# Designing a minibinder for a Crp-type helix-turn-helix protein

The site on this target, an HTH crp-type domain-containing protein from Pseudomonadota, mixes two kinds of chemistry. Positively charged arginines and polar amides lie beside greasy leucine, isoleucine and valine side chains, and loops leave stretches of backbone exposed. A binder has to cover nonpolar surface without stranding the polar groups around it. All structures and binding outcomes described here are computational predictions, and none has been measured.

Target sequence: METFAPTALKELVVTDSARGPECPAPEGGGLVRTLLCKLDGFAPLTEQDRAALVGLTGYARPIERHTVLAEQECVVDHALIVLAGFAGRSKRRASGRRQILAYLLPGDLCDRGALHGYPLDHAIETLSPCRIAKVPRAAYLDLLGRHPRIALAVQRARLAEEATAREWVANIGMRSGLERTAHLLCELLERLGSIGAVSDGQFDLPLTQMDPAETLGLSSVHVNRVLQALRRDGLISLRGHRLRILAPRRLSQLAEFEAGYL

Starting 80-residue minibinder: MTLEEKFERILEAAREFAKDPTDDVEDKFYELIEEFTGGDIDLDTNFEVDEILQEIKENGDPDEEDVQEAARKIFELLFP

The predicted pose of the binder on its target:
């Protein structure tokens, strides 16, 4: 097996304070700020569009960590919108073993069940305490019909999620455990930065040890070894559920990360 | 398994690591943590555990009191 990663990382003597893009927060309700920022990044929103999205706070509820929001093979008659916290798309085998298929960050939507009504082929669950808008199908379809810029932004967000899924397939198929882990952290930095959730290279990462292991197709022990190697080499720190990327250019080079698919 | 039994297993794992702080022994320590927690521990908890284990390793010659203190700290992180 390998004991390689810490030594190789130390040979990269580059200090770099480069950061992912910062999204100027559009004006709007506090709870929906990340949704507004994300969708405005995909299509310019009018003030009427923003007011409609602020109205979605009426559907928002606090949801505890590790709550199943939608079960695989069940029909879902609503859209789910993550307003705060981390959720994920997942599948489980008969053994109980889980694969995380996507992280759902603030501003992300799960709307395909509302659009066509077919059973989901995966579950949706919270990974941290969340604020989730559960928008009834009729209200969601009315929103899209009355607000074509919102509909376009949501469609573009779905395309970005599709591209992200392809990148995850490439990661698991081609990258080492170290590279997969570094790539995931870079992707999170970029995605959270684009919605204004990064400050000084730092963002919330309220995950368990099993979450990244089951994202990356690695054992929990393997992911831990990689994460500690990145910490010991000065690339990351994690304290109080907040991850700081200390050397984003070095981490990106390690992973061969390019943000173009986002 | 009782909490006392869990502590004794953590203490024995800490002794083994102090005696032979190799990657293989370190991995067995984290396998024990996974056995106790099912992997349902916060990521930053494992960062704190790593700091404790690295202090043992960097000590070079930790005595039994050092090892017991490390085991106690780790136990409290896992079972607060």
């Amino acid at each position: 097996m390998e004991t390689f990663a810490p030594t190789a990382l130390k040979e990269l003597v580059v200090t770099d304070s480069a950061r992912g893009p910062e999204c100027p927060a559009p004006e709007g309700g506090g709870l929906v700020r990340t949704l507004l920022c994300k969708l405005d990044g995909f299509a310019p929103l009018t003030e009427q569009d923003r007011a409609a999205l602020v109205g979605l706070t009426g559907y928002a509820r606090p949801i505890e960590r590790h709550t199943v929001l939608a079960e695989q093979e069940c029909v879902v008659d609503h859209a789910l919108i993550v307003l705060a916290g981390f959720a994920g798309r997942s599948k489980r085998r008969a053994s109980g073993r889980r694969q995380i298929l996507a992280y759902l960050l603030p501003g992300d939507l799960c709307d395909r069940g509302a659009l066509h009504g077919y059973p989901l082929d995966h579950a949706i669950e919270t990974l941290s305490p969340c604020r989730i808008a559960k928008v009834p199908r009729a209200a969601y379809l009315d929103l899209l019909g009355r607000h074509p810029r919102i509909a376009l932004a949501v469609q573009r967000a779905r395309l970005a999620e599709e591209a992200t899924a392809r990148e995850w397939v490439a990661n698991i198929g081609m990258r080492s455990g170290l590279e997969r882990t570094a790539h995931l952290l870079c992707e999170l930095l970029e995605r959270l930065g684009s919605i204004g959730a990064v400050s000084d290279g730092q963002f919330d990462l309220p995950l368990t040890q099993m979450d990244p292991a089951e994202t990356l197709g690695l054992s929990s022990v393997h992911v831990n070894r990689v994460l500690q190697a990145l910490r010991r080499d000065g690339l990351i720190s994690l304290r109080g559920h907040r991850l700081r990327i200390l050397a984003p250019r070095r981490l990106s080079q390690l992973a061969e990360f390019e943000a173009g698919y986002l | 398994m009782t909490l006392e039994e869990k502590f004794e297993r953590i203490l024995e794992a800490a002794r083994e690591f102090a005696k032979d702080p190799t990657d293989d022994v370190e991995d067995k320590f984290y396998e024990l943590i996974e056995e106790f927690t099912g992997g349902d521990i916060d990521l930053d908890t494992n960062f704190e555990v790593d700091e404790i284990l690295q202090e043992i390793k960097e000590n070079g010659d930790p005595d039994e009191e050092d090892v017991q203190e490390a085991a106690r700290k780790i136990f409290e992180l896992l079972f607060p």

The binder meets the target with its second helix, its third helix and the loop between them. Each variant is made from, and compared with, the parent sequence, meaning the best design up to that point.

## 1. D44M

D44M is predicted to diminish binding. Asp44, in the binder's third helix, rests against target Leu238 and hydrogen-bonds to the backbone of target Gly240 and His241. Methionine touches Leu238 and Arg239 but loses those bonds, which suggests that a long nonpolar side chain is a poor partner for this exposed loop.

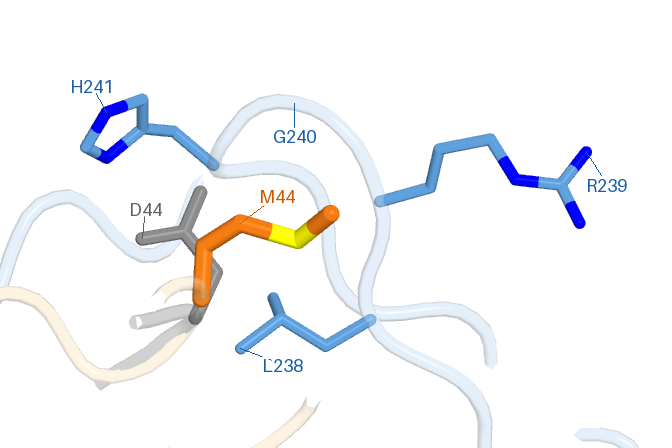
D44M beside target Leu238, Arg239, Gly240 and His241, with the old side chain in gray, the new one in orange and target residues in blue. These views use one predicted model apiece and draw its polar contacts as dashes; the description keeps to bonds found in a majority of the models.

## 2. E34N and F47W

With E34N and F47W together, the design ranks far lower. In the binder's second helix, asparagine grazes the target much as Glu34 does. In the third, Phe47 lies among target Leu227, Gln228, Arg231, Ile236 and Leu238. Tryptophan leaves Leu227 and Gln228, reaching Ser237 and hydrogen-bonding to the Leu238 backbone. The larger ring may fit poorly, though the pair does not isolate it.

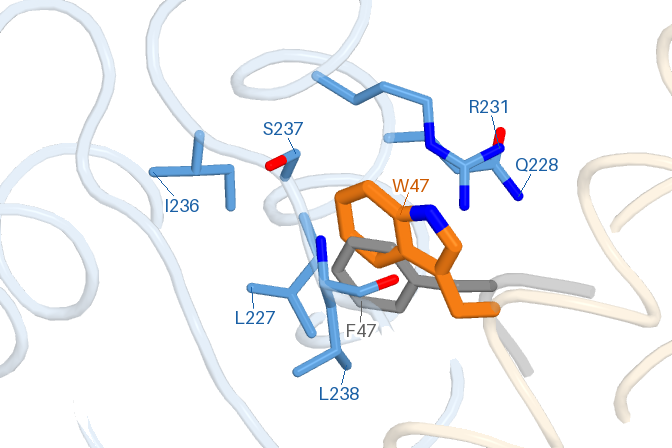
F47W among target Leu227, Gln228, Arg231, Ile236, Ser237 and Leu238.

## 3. E55A

E55A leaves predicted binding about the same. Neither glutamate nor alanine at this position in the binder's third helix makes lasting contact with the target, so the charge appears dispensable. The change is not kept.

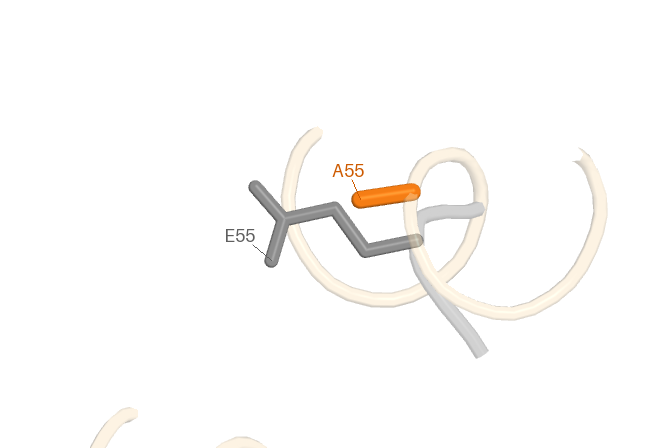
E55A, with no target residue near enough to draw.

## 4. Y30S and N46Q

The variant carrying Y30S and N46Q ranks about level with the parent sequence. Binder Tyr30 lies against target Val221 and Asn224; serine still touches Val221 and hydrogen-bonds to Asn224. Binder Gln46 contacts target Gln209 and Asn224 but lacks the hydrogen bond from Asn46 to Gln209. Binder Asp50 also trades its salt bridges with target Arg231 and Arg232 for hydrogen bonds to Asn224 and Gln228. These exchanges may cancel out, and neither change is kept.

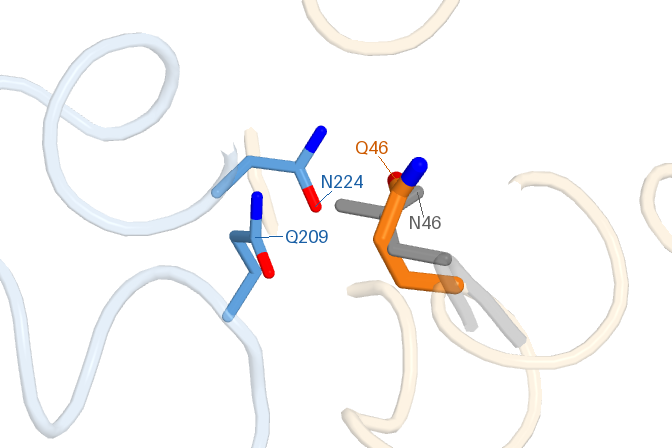
N46Q next to target Gln209 and Asn224.

## 5. E34K

E34K is predicted to bind worse. Binder Glu34 only brushes target Met210, Ser220 and Val221, whereas lysine settles against Met210. Meanwhile, binder Leu43 loses contact with target Leu205 and Gln209, and binder Asn46 loses its hydrogen bond to Gln209. Lysine may unsettle this neighboring packing, and its positive charge may be unwelcome on an arginine-rich surface.

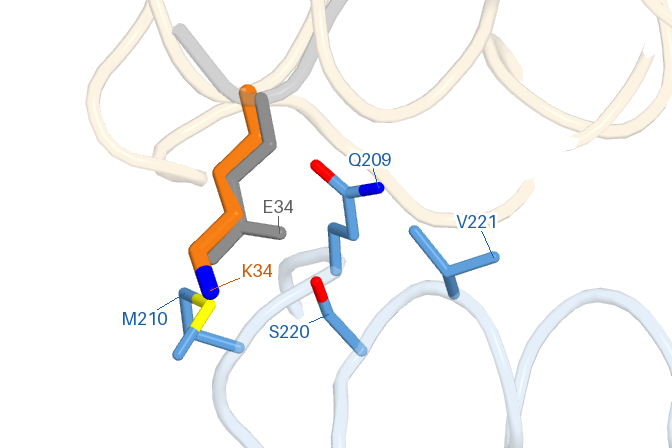
E34K near target Gln209, Met210, Ser220 and Val221.

## 6. Y30M and D42E

Combining Y30M with D42E is predicted to diminish binding. Methionine gives up the tyrosine's contact with target Val221 and hardly reaches Asn224. In the binder's loop, Asp42 forms a salt bridge with target Arg65 and touches His241. The longer glutamate hydrogen-bonds to His241, leaving binder Asp40 to pair with Arg65. Either the lost packing or the rearranged loop contacts could be responsible.

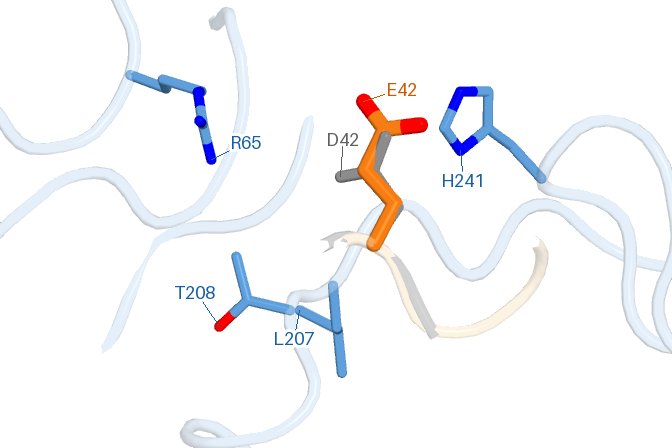
D42E with target Arg65, Leu207, Thr208 and His241.

## 7. F47L

F47L ranks far lower than the parent sequence. Leucine keeps contact with target Gln228, Arg231 and Leu238 but no longer reaches Leu227 or Ile236. Binder Gly39 also loses its backbone hydrogen bond to target Met210, and new hydrogen bonds elsewhere do not make up the difference. Leucine is nonpolar too, so the likely problem is that it fills less of the pocket than a phenyl ring.

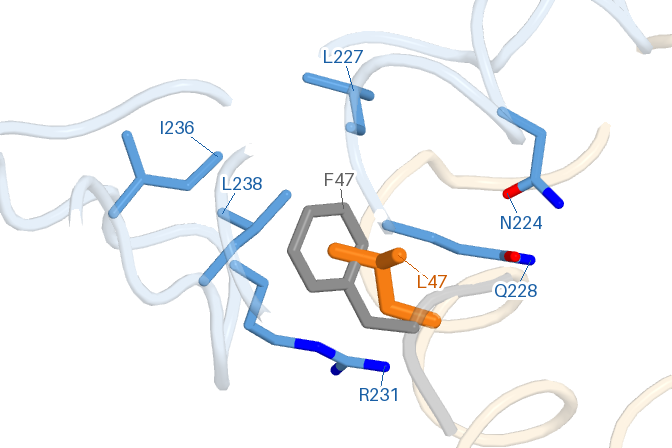
F47L among target Asn224, Leu227, Gln228, Arg231, Ile236 and Leu238.

## 8. F47I

F47I is predicted to bind far worse. Of the phenylalanine's target neighbors, isoleucine retains only Arg231 and Leu238. The salt bridge from binder Glu26 to target Arg232 disappears, although binder Asp23 gains one with target Arg225. Tryptophan, leucine and isoleucine all lose Leu227, suggesting that the pocket needs the particular size and flat shape of phenylalanine.

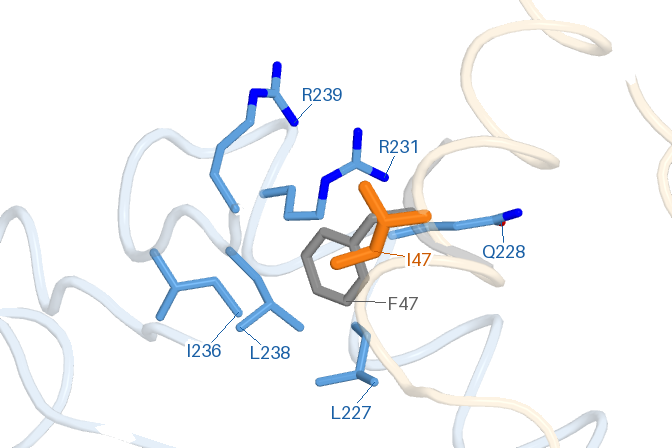
F47I among target Leu227, Gln228, Arg231, Ile236, Leu238 and Arg239.

## 9. D40H and D42S

Together, D40H and D42S rank lower. At binder position 40, histidine skims target His66 and Thr208 just as aspartate does. At position 42, serine loses the salt bridge to target Arg65 and makes only glancing contact with Leu207, Thr208 and His241. The missing bridge is a plausible cause, but both changes remove negative charge from the loop and their effects cannot be separated.

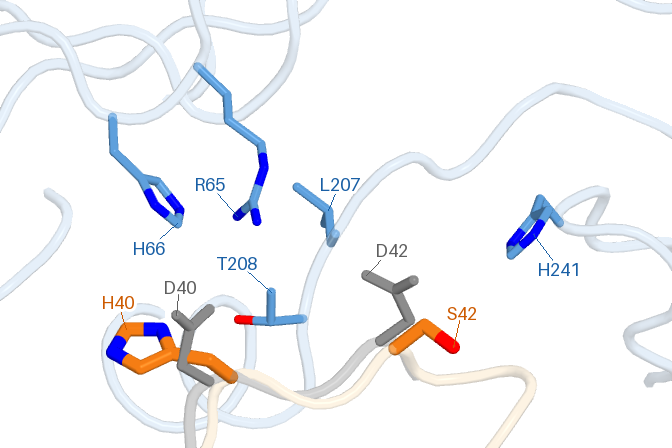
D40H and D42S near target Arg65, His66, Leu207, Thr208 and His241.

## 10. G38L

G38L makes little difference to predicted binding. Glycine at this position in the binder's loop has only marginal contact with target Met210, and leucine adds nothing to it. The extra nonpolar bulk apparently finds no surface to cover, and the parent sequence keeps glycine.

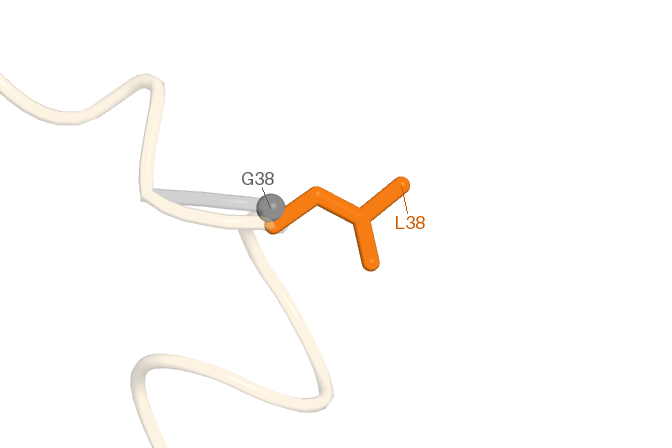
G38L, with no target residue close enough to be shown.

## 11. I41A

With I41A, the ranking is essentially unchanged. Binder Ile41 hydrogen-bonds to target Gln209 from backbone to backbone, and alanine preserves the bond. A main-chain contact needs no particular side chain as long as the loop holds its shape, which probably explains the tolerance. The change is not carried forward.

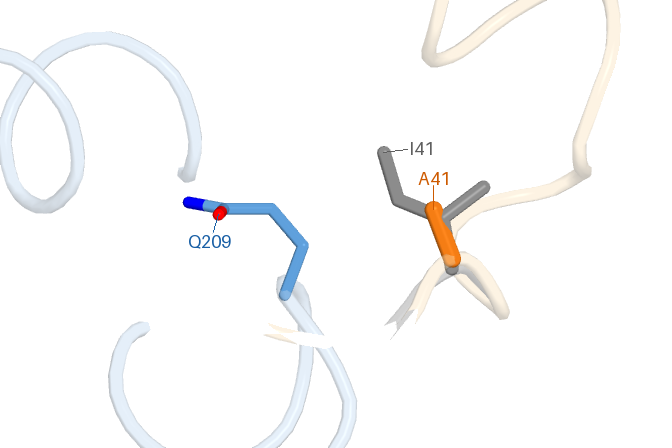
I41A beside target Gln209.

## 12. D27Y

D27Y is predicted to diminish binding. Asp27, in the binder's second helix, touches target Val221 and forms a salt bridge with Arg225. Tyrosine lies against both residues but has no charge to offer the arginine. Charge pairing seems to be worth more here than aromatic contact.

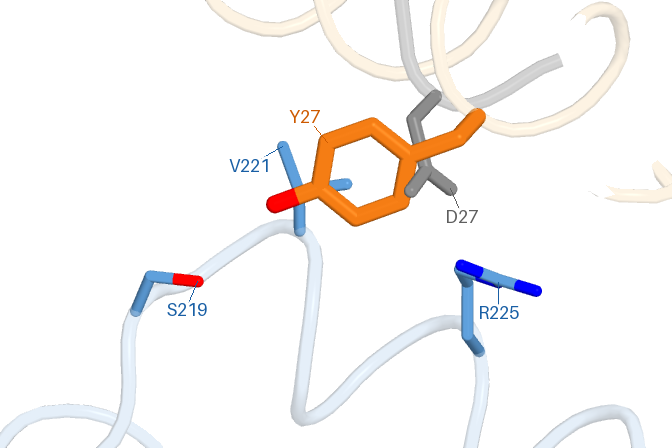
D27Y near target Ser219, Val221 and Arg225.

## 13. G39D and D42E

The design with G39D and D42E is predicted to bind worse. Binder Gly39 makes a backbone-to-backbone hydrogen bond with target Met210. Aspartate loses it, instead touching Met210 and making a backbone hydrogen bond with Thr208. Binder Glu42 keeps both the salt bridge to target Arg65 and the His241 contact. Suspicion therefore falls on position 39, where glycine may allow a backbone shape that other residues resist, but D42E cannot be ruled out.

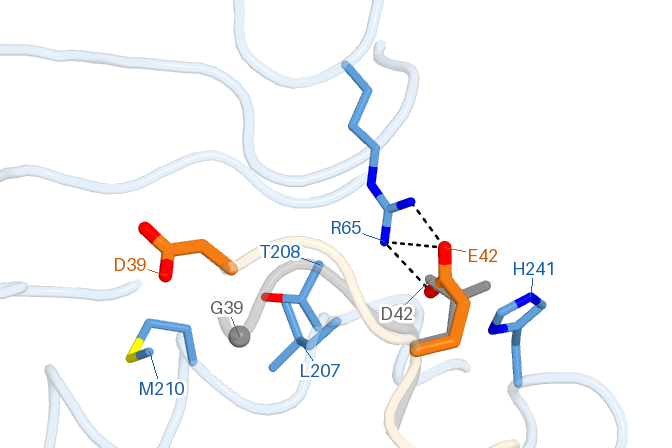
G39D and D42E with target Arg65, Leu207, Thr208, Met210 and His241.

## 14. N46M and E48V

N46M with E48V is predicted to boost binding, and this variant becomes the parent sequence. In the binder's third helix, methionine lies against target Gln209, giving up the asparagine's hydrogen bond to it and its contact with Asn224. Position 48 has no lasting target contact as glutamate or valine. A hydrogen bond appears between binder Glu34 and target Ser220, but it also appears in variants that rank lower. The contacts do not explain the gain, and neither change can be credited alone.

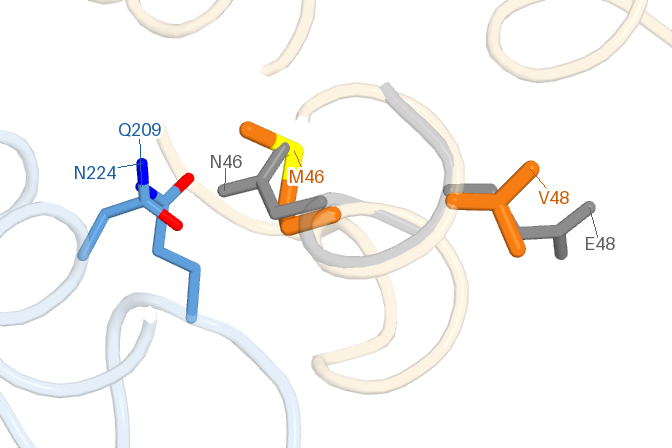
N46M and E48V, with target Gln209 and Asn224.

## 15. E34F

E34F ranks higher and joins N46M and E48V in the parent sequence. Phenylalanine exchanges the glutamate's hydrogen bond to target Ser220 for packing against Gln209, Ser220, Val221 and Asn224. Binder Gly39 gains a backbone hydrogen bond to target Gln209, binder Asp40 meets target Met210, and binder Glu51 pairs with target Arg239, while binder Tyr30 loses Val221. The ring probably covers a patch that glutamate, asparagine and lysine leave largely open, showing how a surface lined with polar residues can still suit an aromatic group.

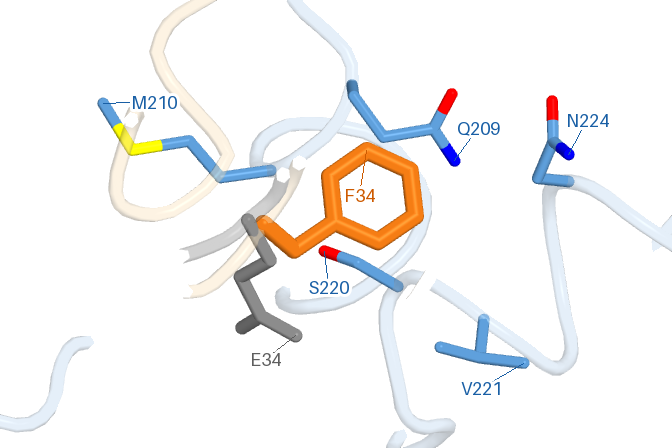
E34F among target Gln209, Met210, Ser220, Val221 and Asn224.

## 16. E31Y and G39M

Adding E31Y and G39M is predicted to diminish binding sharply. At binder position 31, tyrosine touches target Val221 as glutamate does. At position 39, methionine lies against target Met210 and Ser220 and keeps the backbone bond to Met210, but loses the one to Gln209. Binder Phe34 also loses target Asn224, and binder Asp40 loses Met210. A side chain at 39 may crowd the loop and the nearby ring, although E31Y could contribute.

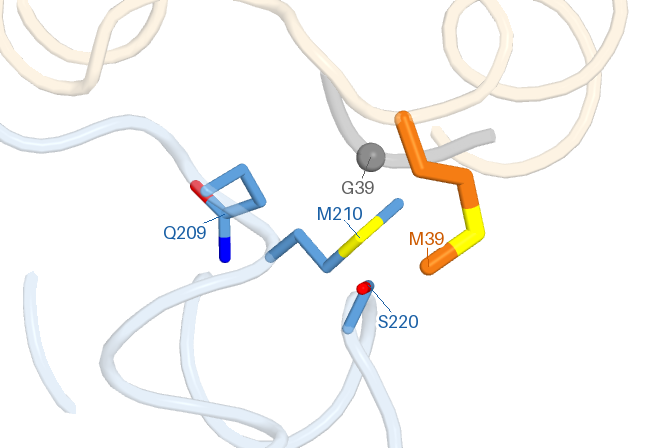
G39M beside target Gln209, Met210 and Ser220.

## 17. D23E and D44S

D23E with D44S ranks about the same as the parent sequence. Binder Asp23 has no lasting target contact, while the longer glutamate reaches target Arg225 and forms a salt bridge. Binder Ser44 retains only target Leu238, losing the aspartate's contacts with Arg239 and His241 and its hydrogen bonds to the Gly240 and His241 backbone. A gain at one position may offset a loss at the other. Neither change is kept.

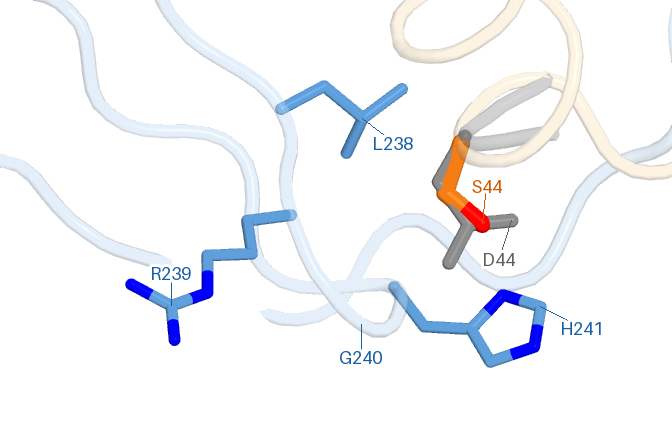
D44S beside target Leu238, Arg239, Gly240 and His241.

## The final design

The best design is variant 15, which carries E34F, N46M and E48V. It ranks far higher than the starting design, and its interface is predicted with confidence.

Final sequence: MTLEEKFERILEAAREFAKDPTDDVEDKFYELIFEFTGGDIDLDTMFVVDEILQEIKENGDPDEEDVQEAARKIFELLFP

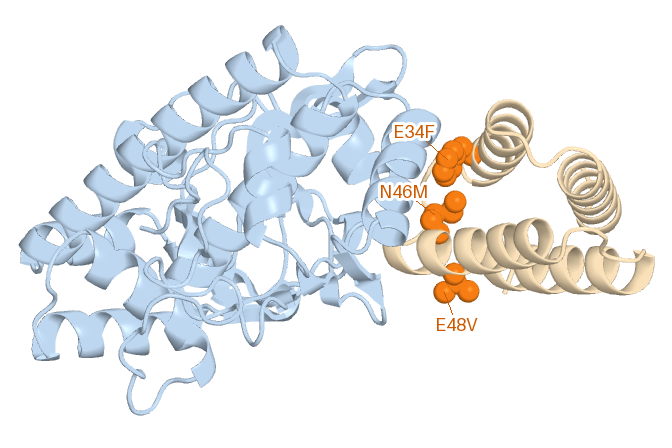
The whole final complex, with the target in pale blue, the binder in pale orange and side chains that differ from the start as orange spheres.

## What this target wants from a binder

The predictions favor phenylalanine at binder positions 47 and 34. Phe47 fills the pocket formed by target Leu227, Gln228, Arg231, Ile236 and Leu238, and Phe34 covers Gln209, Ser220, Val221 and Asn224. Binder Leu43, never varied, adds nonpolar contact around target Leu205, Leu207 and Pro212. Methionine at binder position 46 and valine at 48 are favored as a pair.

Around this core, the predictions favor acidic side chains: binder Asp27 facing target Arg225 and, less certainly, binder Asp42 facing target Arg65 and binder Asp44 facing the backbone of target Gly240 and His241. Binder Glu26, Asp50 and Glu51 also form modelled salt bridges but are untested. The binder's loop bonds to the target through its backbone, and glycine looks safest at position 39, although it is only replaced alongside other changes. Binder positions 38, 41 and 55 tolerate the substitutions tried.

The predictions argue against smaller aliphatic residues at binder position 47, and probably tryptophan too. They also disfavor lysine at 34, and trading the aspartate for tyrosine at 27 or methionine at 44.